Interviewer: The surface in question is a patch of helices and loops on bacterial 4-oxalocrotonate tautomerase, covered by a 63-residue minibinder.

The target's sequence is MPFINMTVREGALTTEQRHETMARLTDALMFWEKVPETPAARKIMKGWVYEVAADADYIGGSPDHEKPFYFIEVRILSGRLDVLGKQGIIRDFAEIIMRIENSERTPENLRRVWVTINELDRDDWGIGGHTDWLRDYTSALEELS

The starting binder is MSYKEKVKKEAKKKGLTYETFMAVIENSGEKYEEDVDFVMKVLDNLAYESGLPIPEFIKKLRQ

In silico complex, binder last:
């Protein structure tokens, strides 16, 4: 149901690190959205990774910084997250990146992880060519909750 | 000291019962808005001390 998009420069993560990152971000999002941790529920958790060119990661308009920045976008149905859930996602995503990088949890390192949450009305979200797609998944969500 | 007892100890410093602390976790809407930052800070600190991600720490509280 939700989407997780991560943008990072080419070379920041190995293939194995990228796979582990997306698995851990998905687990965290399922927890904070209160989606049961089951194979069925996991099938509706969508994600992408966008890699930009190695010299196309800008801070202050400059690509000249030693360590990569991570931009992580979450798209989710409005009403699924309360204030604590949003804080939890943001904190967990940063911690996941630190663990993947094997980096210290310093303010400097944590600031390289940027997270946005975009809440969508049900009428603005289509799957399979219709906006009432949640009806197709309701029994799985209700059974799993 | 169990995770539950650690949370009770920290909550008491702000005058919160364990039940209120857990209620914020379940729903931090308007009723608990002013407690959210405190609850998240406690969870973050205690989970970190325990070597656990916050979700895993919360799961242990619910056991």
């Amino acid at each position: 149901m939700p989407f997780i998009n991560m943008t990072v420069r080419e070379g920041a993560l190995t293939t194995e690190q990228r796979h582990e990152t997306m698995a851990r971000l998905t687990d965290a999002l399922m927890f904070w959205e209160k989606v049961p941790e089951t194979p069925a529920a996991r099938k509706i958790m969508k994600g992408w990774v966008y890699e930009v060119a190695a010299d196309a990661d800008y801070i202050g308009g400059s690509p000249d910084h030693e360590k990569p920045f991570y931009f992580i976008e979450v798209r989710i149905l409005s009403g699924r997250l309360d204030v604590l859930g949003k804080q939890g996602i943001i904190r967990d995503f940063a911690e996941i990146i630190m663990r993947i990088e094997n980096s210290e949890r310093t303010p400097e390192n944590l600031r390289r992880v940027w997270v946005t949450i975009n809440e969508l009305d049900r009428d603005d979200w289509g799957i399979g060519g219709h906006t009432d797609w949640l009806r197709d998944y309701t029994s799985a969500l209700e059974e799993l909750s | 000291m169990s995770y539950k007892e650690k949370v009770k100890k920290e909550a008491k410093k702000k005058g919160l019962t364990y039940e209120t602390f857990m209620a914020v976790i379940e729903n931090s809407g308007e009723k608990y808005e002013e407690d959210v930052d405190f609850v998240m800070k406690v969870l973050d600190n205690l989970a970190y001390e325990s070597g656990l991600p916050i979700p895993e720490f919360i799961k242990k509280l619910r056991q």

What does the patch offer?

Designer: It has aromatic side chains at Phe31 and Trp32, aliphatic ones at Val83 and Leu84, and charged ones such as Asp82, Asp92, Arg91 and Arg105. The binder meets it mainly with helices 3 and 4, plus the end of helix 2 and the following loop. All structures and binding outcomes here are computed estimates, and none has been measured.

Interviewer: Take V36A. The binder's Val36, in helix 3, rests against the target's Val83 and Leu84. Is the prediction a stronger binder, a weaker binder or no change?

Designer: No change, so the starting design stays. Alanine keeps the Val83 contact and loses Leu84, while the binder's Glu33 and Val39 settle against Val83 and Leu84 respectively. These neighbours may make up for the smaller side chain.

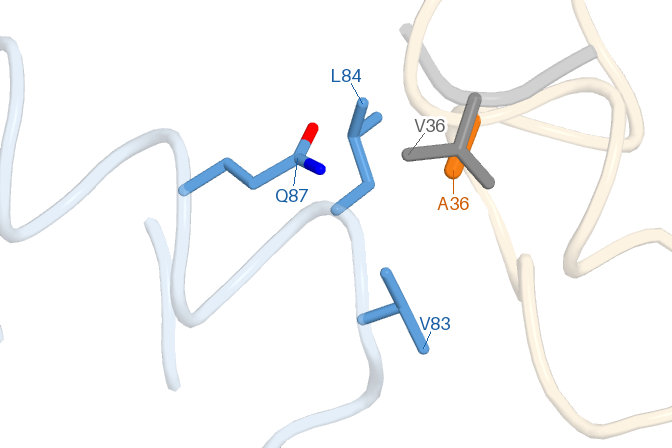
V36A beside the target's Val83, Leu84 and Gln87, with the old side chain gray, the new one orange and target residues blue. Throughout, dashed lines are the polar contacts of just the one model drawn; only those that persist from model to model count as bonds in the text.

Interviewer: In the loop before helix 4, Leu52 only grazes the target's Arg99. Is L52I expected to engage the target more strongly?

Designer: No, about as strongly, and it isn't kept. Isoleucine grazes Arg99 too. Such a marginal contact probably cares little where the side chain branches.

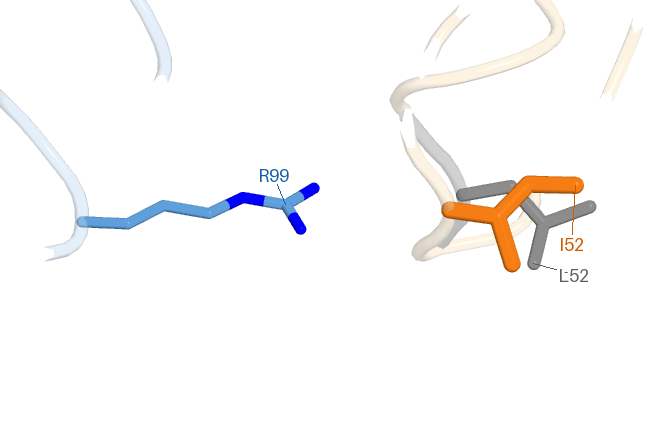
L52I with the target's Arg99.

Interviewer: The next variant combines I25K and D37Y. Ile25, in helix 2, leans on the target's Leu84, and Asp37, in helix 3, hydrogen-bonds to its Gln87. Does it gain or lose predicted affinity?

Designer: It loses a great deal. The binder can't be placed reliably, so I have no new contacts to describe. Lysine brings charge to a hydrophobic contact, and tyrosine may be too large to reproduce the hydrogen bond. Either could be responsible.

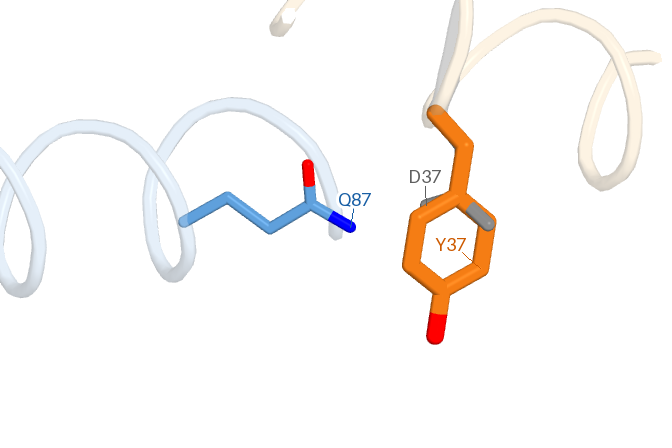
D37Y near the target's Gln87, with the variant laid onto the earlier design's pose.

Interviewer: Now D44Y with I54L. Asp44, in helix 3, forms salt bridges with the target's Arg91 and Arg105, and Ile54, in helix 4, sits against its Trp32. Stronger, weaker or unchanged in the predictions?

Designer: Much weaker, with no dependable pose. Tyrosine removes the negative charge between the arginines, which looks costly. Leucine may also fit the tryptophan differently, and this variant can't separate the effects.

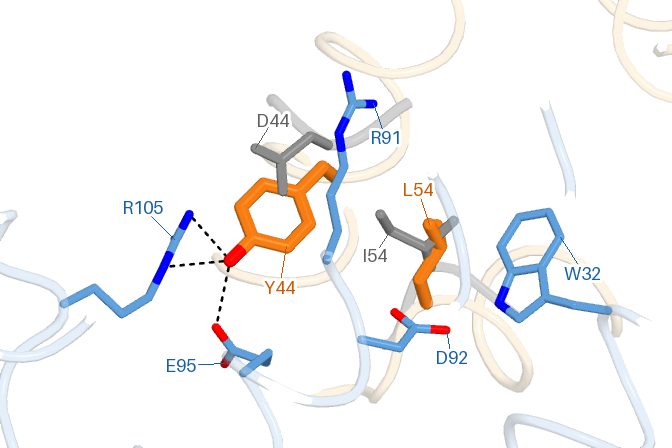
D44Y and I54L with the target's Trp32, Arg91, Asp92, Glu95 and Arg105.

Interviewer: Glu26, in helix 2, hydrogen-bonds through its backbone to the target's Lys34. Tyr48, in helix 3, lies against the target's Arg105. Should we expect tighter engagement from E26M with Y48Q?

Designer: No, the model has it binding less tightly, in an uncertain position. Methionine can still offer a backbone bond, though it removes a negative charge near the lysine. Glutamine lacks the broad ring that suits an arginine. Both are plausible costs.

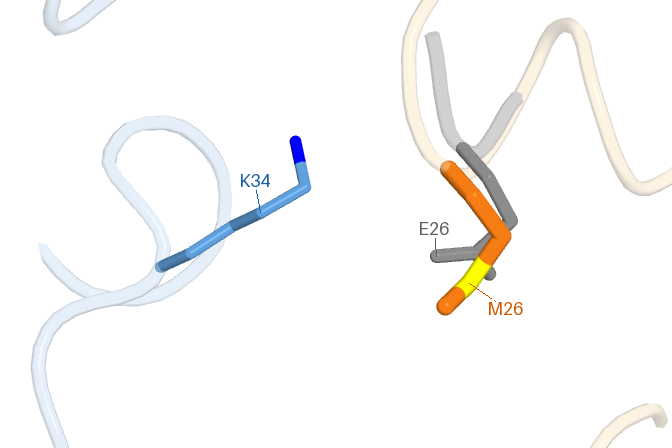
E26M with the target's Lys34.

Interviewer: In helix 4, Pro55 touches the target's Phe31 and Asp92, and Ile58 touches its Phe31 and Trp32. Which way does predicted affinity move with P55Q and I58Y?

Designer: Sharply down, and the pose is unresolved. Glutamine puts a polar amide beside Phe31, while tyrosine may crowd the space that isoleucine fills against the rings. I can't assign the loss to one edit.

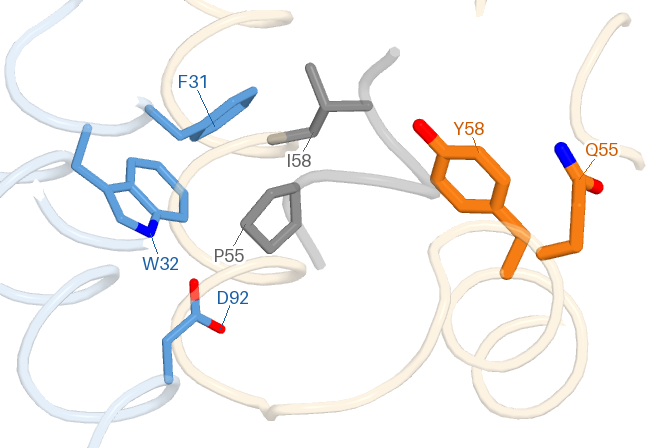
P55Q and I58Y near the target's Phe31, Trp32 and Asp92, with the variant laid onto the earlier design's pose.

Interviewer: Ser28, in the loop after helix 2, hydrogen-bonds to the target's Asp82 and to the backbone of its Val83 and Leu84. It also touches Leu84. How do the predictions class S28I: stronger, weaker or the same?

Designer: Weaker, without a trustworthy placement. Serine's small hydroxyl can satisfy exposed backbone groups at the start of a target helix. Isoleucine has no hydroxyl, and its hydrophobic bulk apparently doesn't compensate, even next to a leucine.

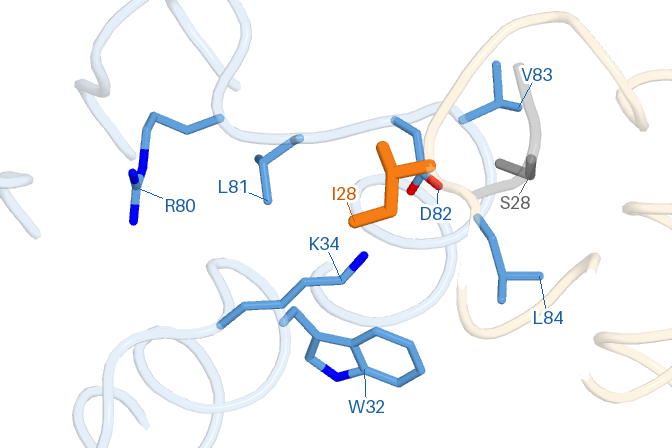
S28I near the target's Asp82, Val83 and Leu84, with the variant laid onto the earlier design's pose.

Interviewer: Consider I25A with V39R. Ile25 contacts the target's Leu84, which Val39 in helix 3 just brushes. Does the modelled binder hold on more strongly?

Designer: No, far less strongly, and its position is in doubt. Alanine takes away hydrophobic surface, and arginine adds a long, charged side chain. Either might spoil the seat for Leu84 or the packing between the binder's own helices.

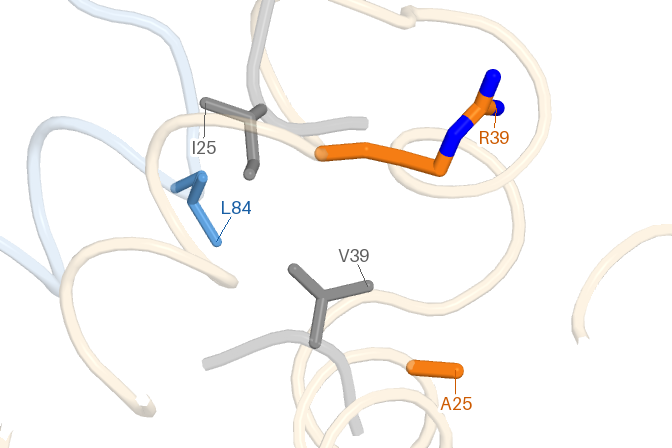
I25A and V39R near the target's Leu84, with the variant laid onto the earlier design's pose.

Interviewer: What about V36L with I58V? Val36 meets the target's Val83 and Leu84, and Ile58 its Phe31 and Trp32. Is affinity predicted to rise or fall?

Designer: To fall steeply, with no clear docking position. Both edits are chemically mild, so shape is the likely issue. Position 36 tolerates shrinking but may lack room to grow, and valine at 58 may leave a gap against the rings. Neither edit appears alone.

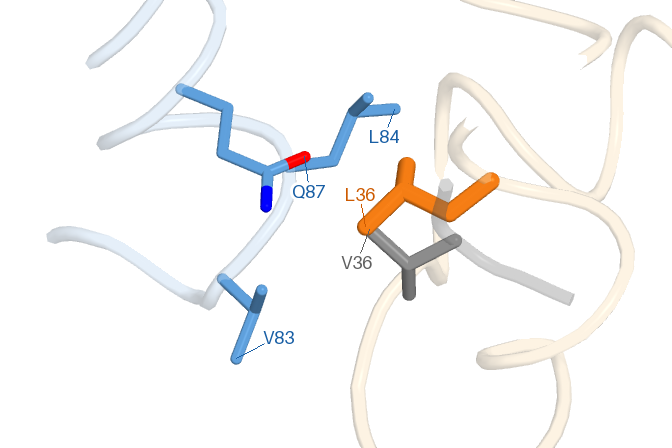
V36L with the target's Val83, Leu84 and Gln87.

Interviewer: In helix 3, Lys41 lightly contacts the target's Arg91, and Asp44 pairs with its Arg91 and Arg105. Where does K41M with D44E land: predicted stronger, weaker or level?

Designer: Weaker, and the pose is unreliable. Glutamate keeps the charge but carries it farther out, so these salt bridges may depend on reach. Losing the lysine could matter too. The starting design remains the best design so far.

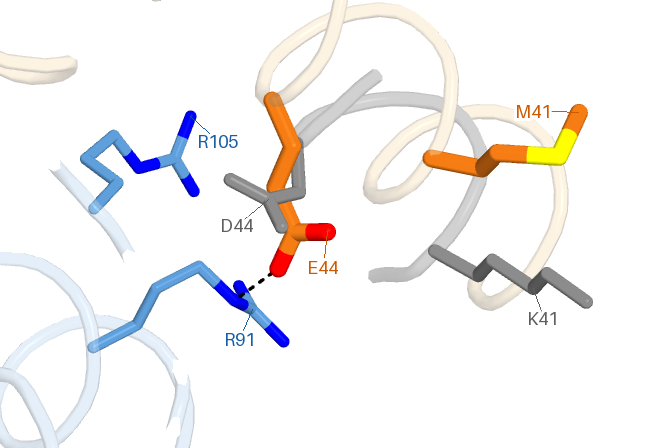
D44E and K41M with the target's Arg91 and Arg105.

Interviewer: Gly29, in the loop after helix 2, and Glu33, in helix 3, have no steady contact with the target. Are G29T and E33R together predicted to strengthen engagement?

Designer: Yes, and both carry forward in the best design so far. Thr29 grazes the target's Val83, Arg33 grazes its Val83 and Gln87, and the binder's Val39 now rests on Leu84. The pair may round out the rim of this hydrophobic patch, but such light contacts don't fully explain the gain or show which edit supplies it.

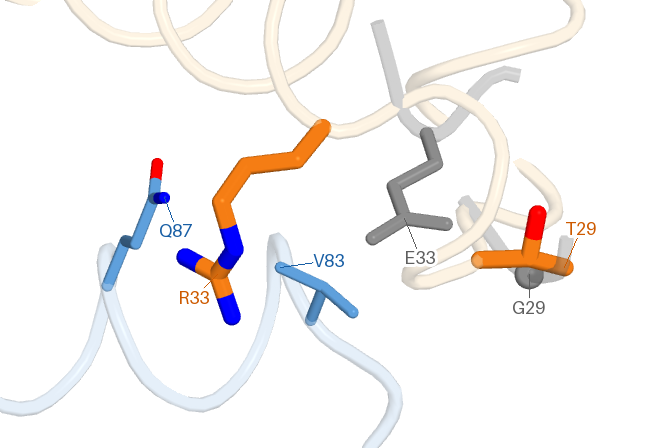
G29T and E33R with the target's Val83 and Gln87.

Interviewer: On that new background comes I54E, at the isoleucine that lies against the target's Trp32. Is computed affinity gained or lost?

Designer: Lost, by a wide margin, and no convincing pose emerges. Glutamate puts a negative charge against an aromatic ring and near the target's Asp92. Poorer packing, lost hydration and repulsion could all contribute.

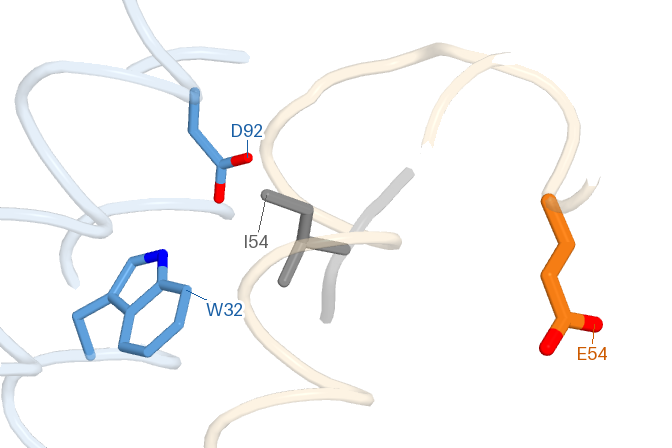
I54E near the target's Trp32 and Asp92, with the variant laid onto the earlier design's pose.

Interviewer: Next is P55Y, replacing the proline that touches the target's Phe31 and Asp92. Does it come out as a stronger, weaker or unchanged binder in the model?

Designer: Much stronger in the model, and it joins G29T and E33R in the best design so far. Tyr55 spreads across the target's Asp27, Ala28, Phe31 and Trp32, and its backbone hydrogen-bonds to Asp92. The ring probably fills space that proline leaves open, and tyrosine has the backbone NH that proline lacks. The earlier glutamine offers that NH too, but has no ring and comes paired with I58Y.

Elsewhere, the binder's Gly51 gains a backbone hydrogen bond to the target's Arg99, Ile54 reaches Arg91, and Arg33 settles onto Val83.

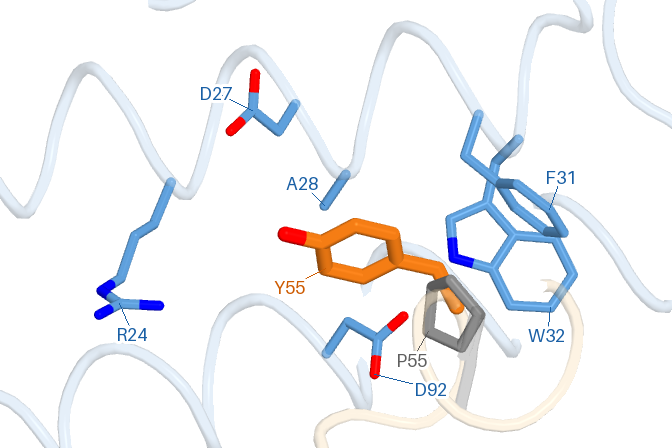
P55Y with the target's Arg24, Asp27, Ala28, Phe31, Trp32 and Asp92.

Interviewer: Now E34K with P53V. Glu34, in helix 3, has no regular target contact, and Pro53, in the loop before helix 4, skims the target's Asp92. Is stronger engagement expected?

Designer: No, far weaker engagement is predicted, and the placement is uncertain. The thin contacts don't explain that. Either the charge reversal or a change in the loop's shape might.

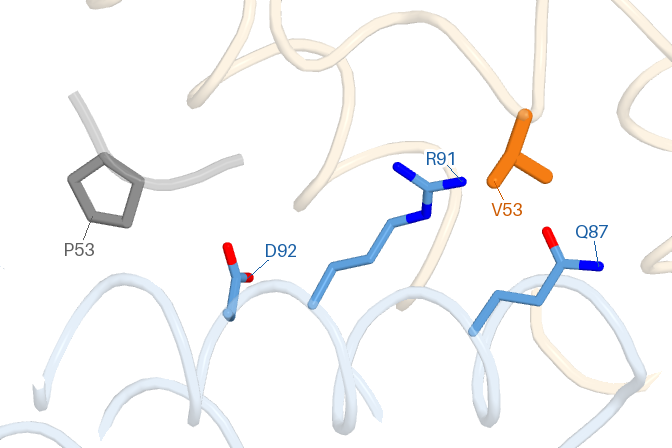
P53V near the target's Gln87, Arg91 and Asp92, with the variant laid onto the earlier design's pose.

Interviewer: Pair P53V with K12A instead. Lys12, in helix 1, makes no lasting contact with the target. Does predicted affinity go up or down?

Designer: Far down, again without a settled pose. Suspicion falls on the shared edit, which removes the proline beside the target's Asp92.

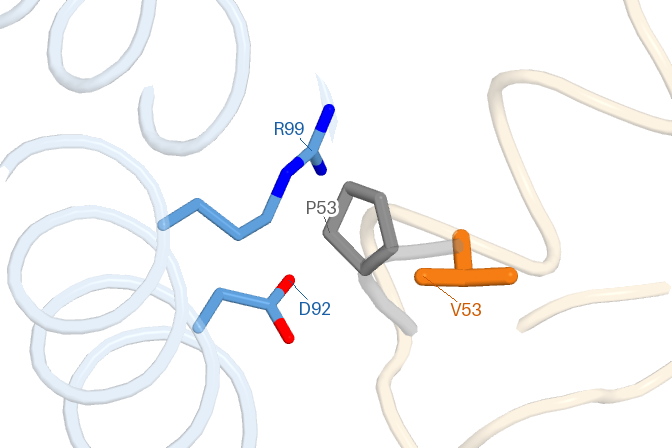
P53V with the target's Asp92 and Arg99.

Interviewer: And P53V alone, changing only that light contact with Asp92? Which bin does the prediction choose: stronger, weaker or no change?

Designer: Much weaker, with the binder's position unresolved, so this edit is enough by itself. Proline restricts the backbone, and I infer that it shapes the turn that presents the binder's Ile54 and Tyr55. A residue can matter greatly while hardly touching the target.

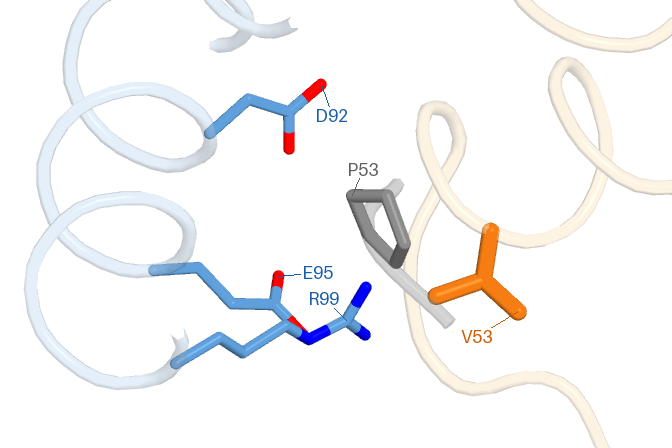
P53V with the target's Asp92, Glu95 and Arg99.

Interviewer: Another variant combines P53V with K6L. Lys6, in helix 1, has no consistent target contact. Does that engage more strongly than the best design so far, by prediction?

Designer: No, far less strongly, and there is no reliable pose. Leucine doesn't offset the loss of the proline, and its own effect can't be read here.

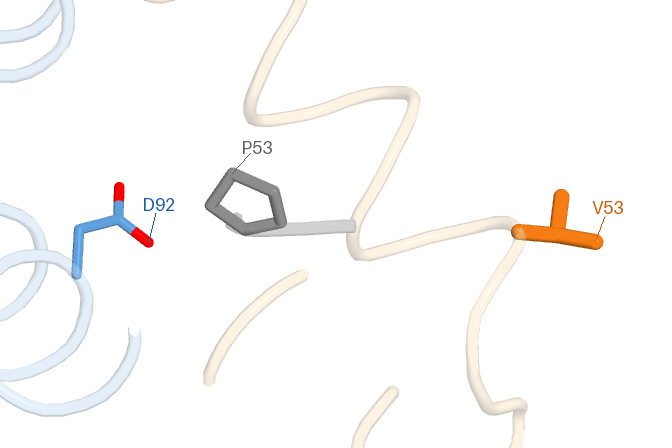
P53V near the target's Asp92, with the variant laid onto the earlier design's pose.

Interviewer: Take E30L with Y55E. Glu30, in the loop before helix 3, brushes the target's Val83. Tyr55 covers its Asp27, Ala28, Phe31 and Trp32 and bonds to Asp92. Is that a predicted gain or loss of affinity?

Designer: A large loss, with no credible placement. Glutamate removes the ring and brings negative charge near the target's Asp27 and Asp92. That seems the likelier cause, although E30L may contribute.

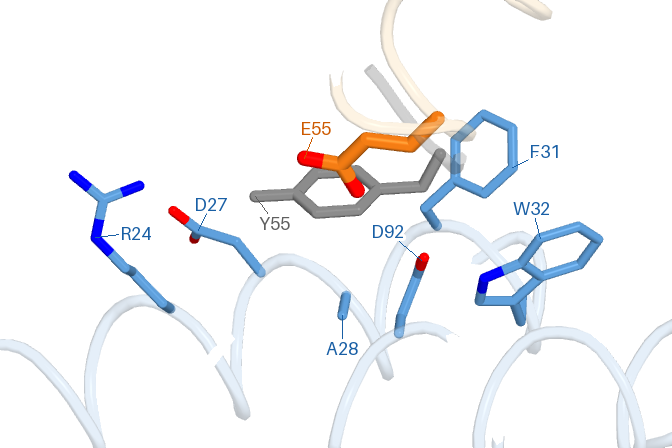
Y55E with the target's Arg24, Asp27, Ala28, Phe31, Trp32 and Asp92.

Interviewer: Which design comes out best overall?

Designer: The one carrying G29T, E33R and P55Y. It is predicted to bind far better than the starting design, and its interface is modelled with confidence.

Its sequence is MSYKEKVKKEAKKKGLTYETFMAVIENSTEKYREDVDFVMKVLDNLAYESGLPIYEFIKKLRQ

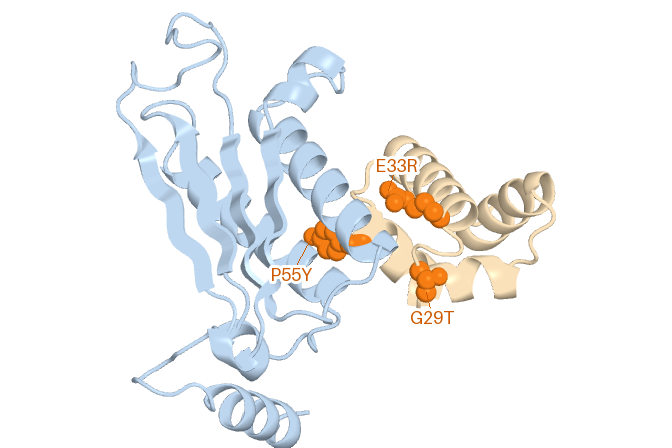
The whole final complex, with the target pale blue, the binder pale orange and the side chains that differ from the start as orange spheres.

Interviewer: So what does this target want from a binder?

Designer: The predictions favor hydrophobic cover for the target's Phe31 and Trp32, with tyrosine at binder position 55, isoleucines at 54 and 58, and Pro53 leading into them. Beside these, the binder's Lys59 pairs with the target's Glu37.

Around the target's Asp82, Val83 and Leu84, they favor a small hydrogen-bonding residue, Ser28, with nonpolar support from Val36, Val39 and Met40, and Thr29 and Arg33 together at the rim. Alanine is tolerated at 36. The binder's Asp37 bonds to the target's Gln87, Asp44 pairs with Arg91 and Arg105, and Tyr48 lies against Arg105, though edits at those positions only appear in pairs.

The clearest things to avoid are a negative charge at 54, a bulky hydrophobic residue in place of Ser28, and valine in place of Pro53. With less certainty, the predictions also discourage an acid at 55, charged side chains at 25 or 39, and changes of size at 44 or 58.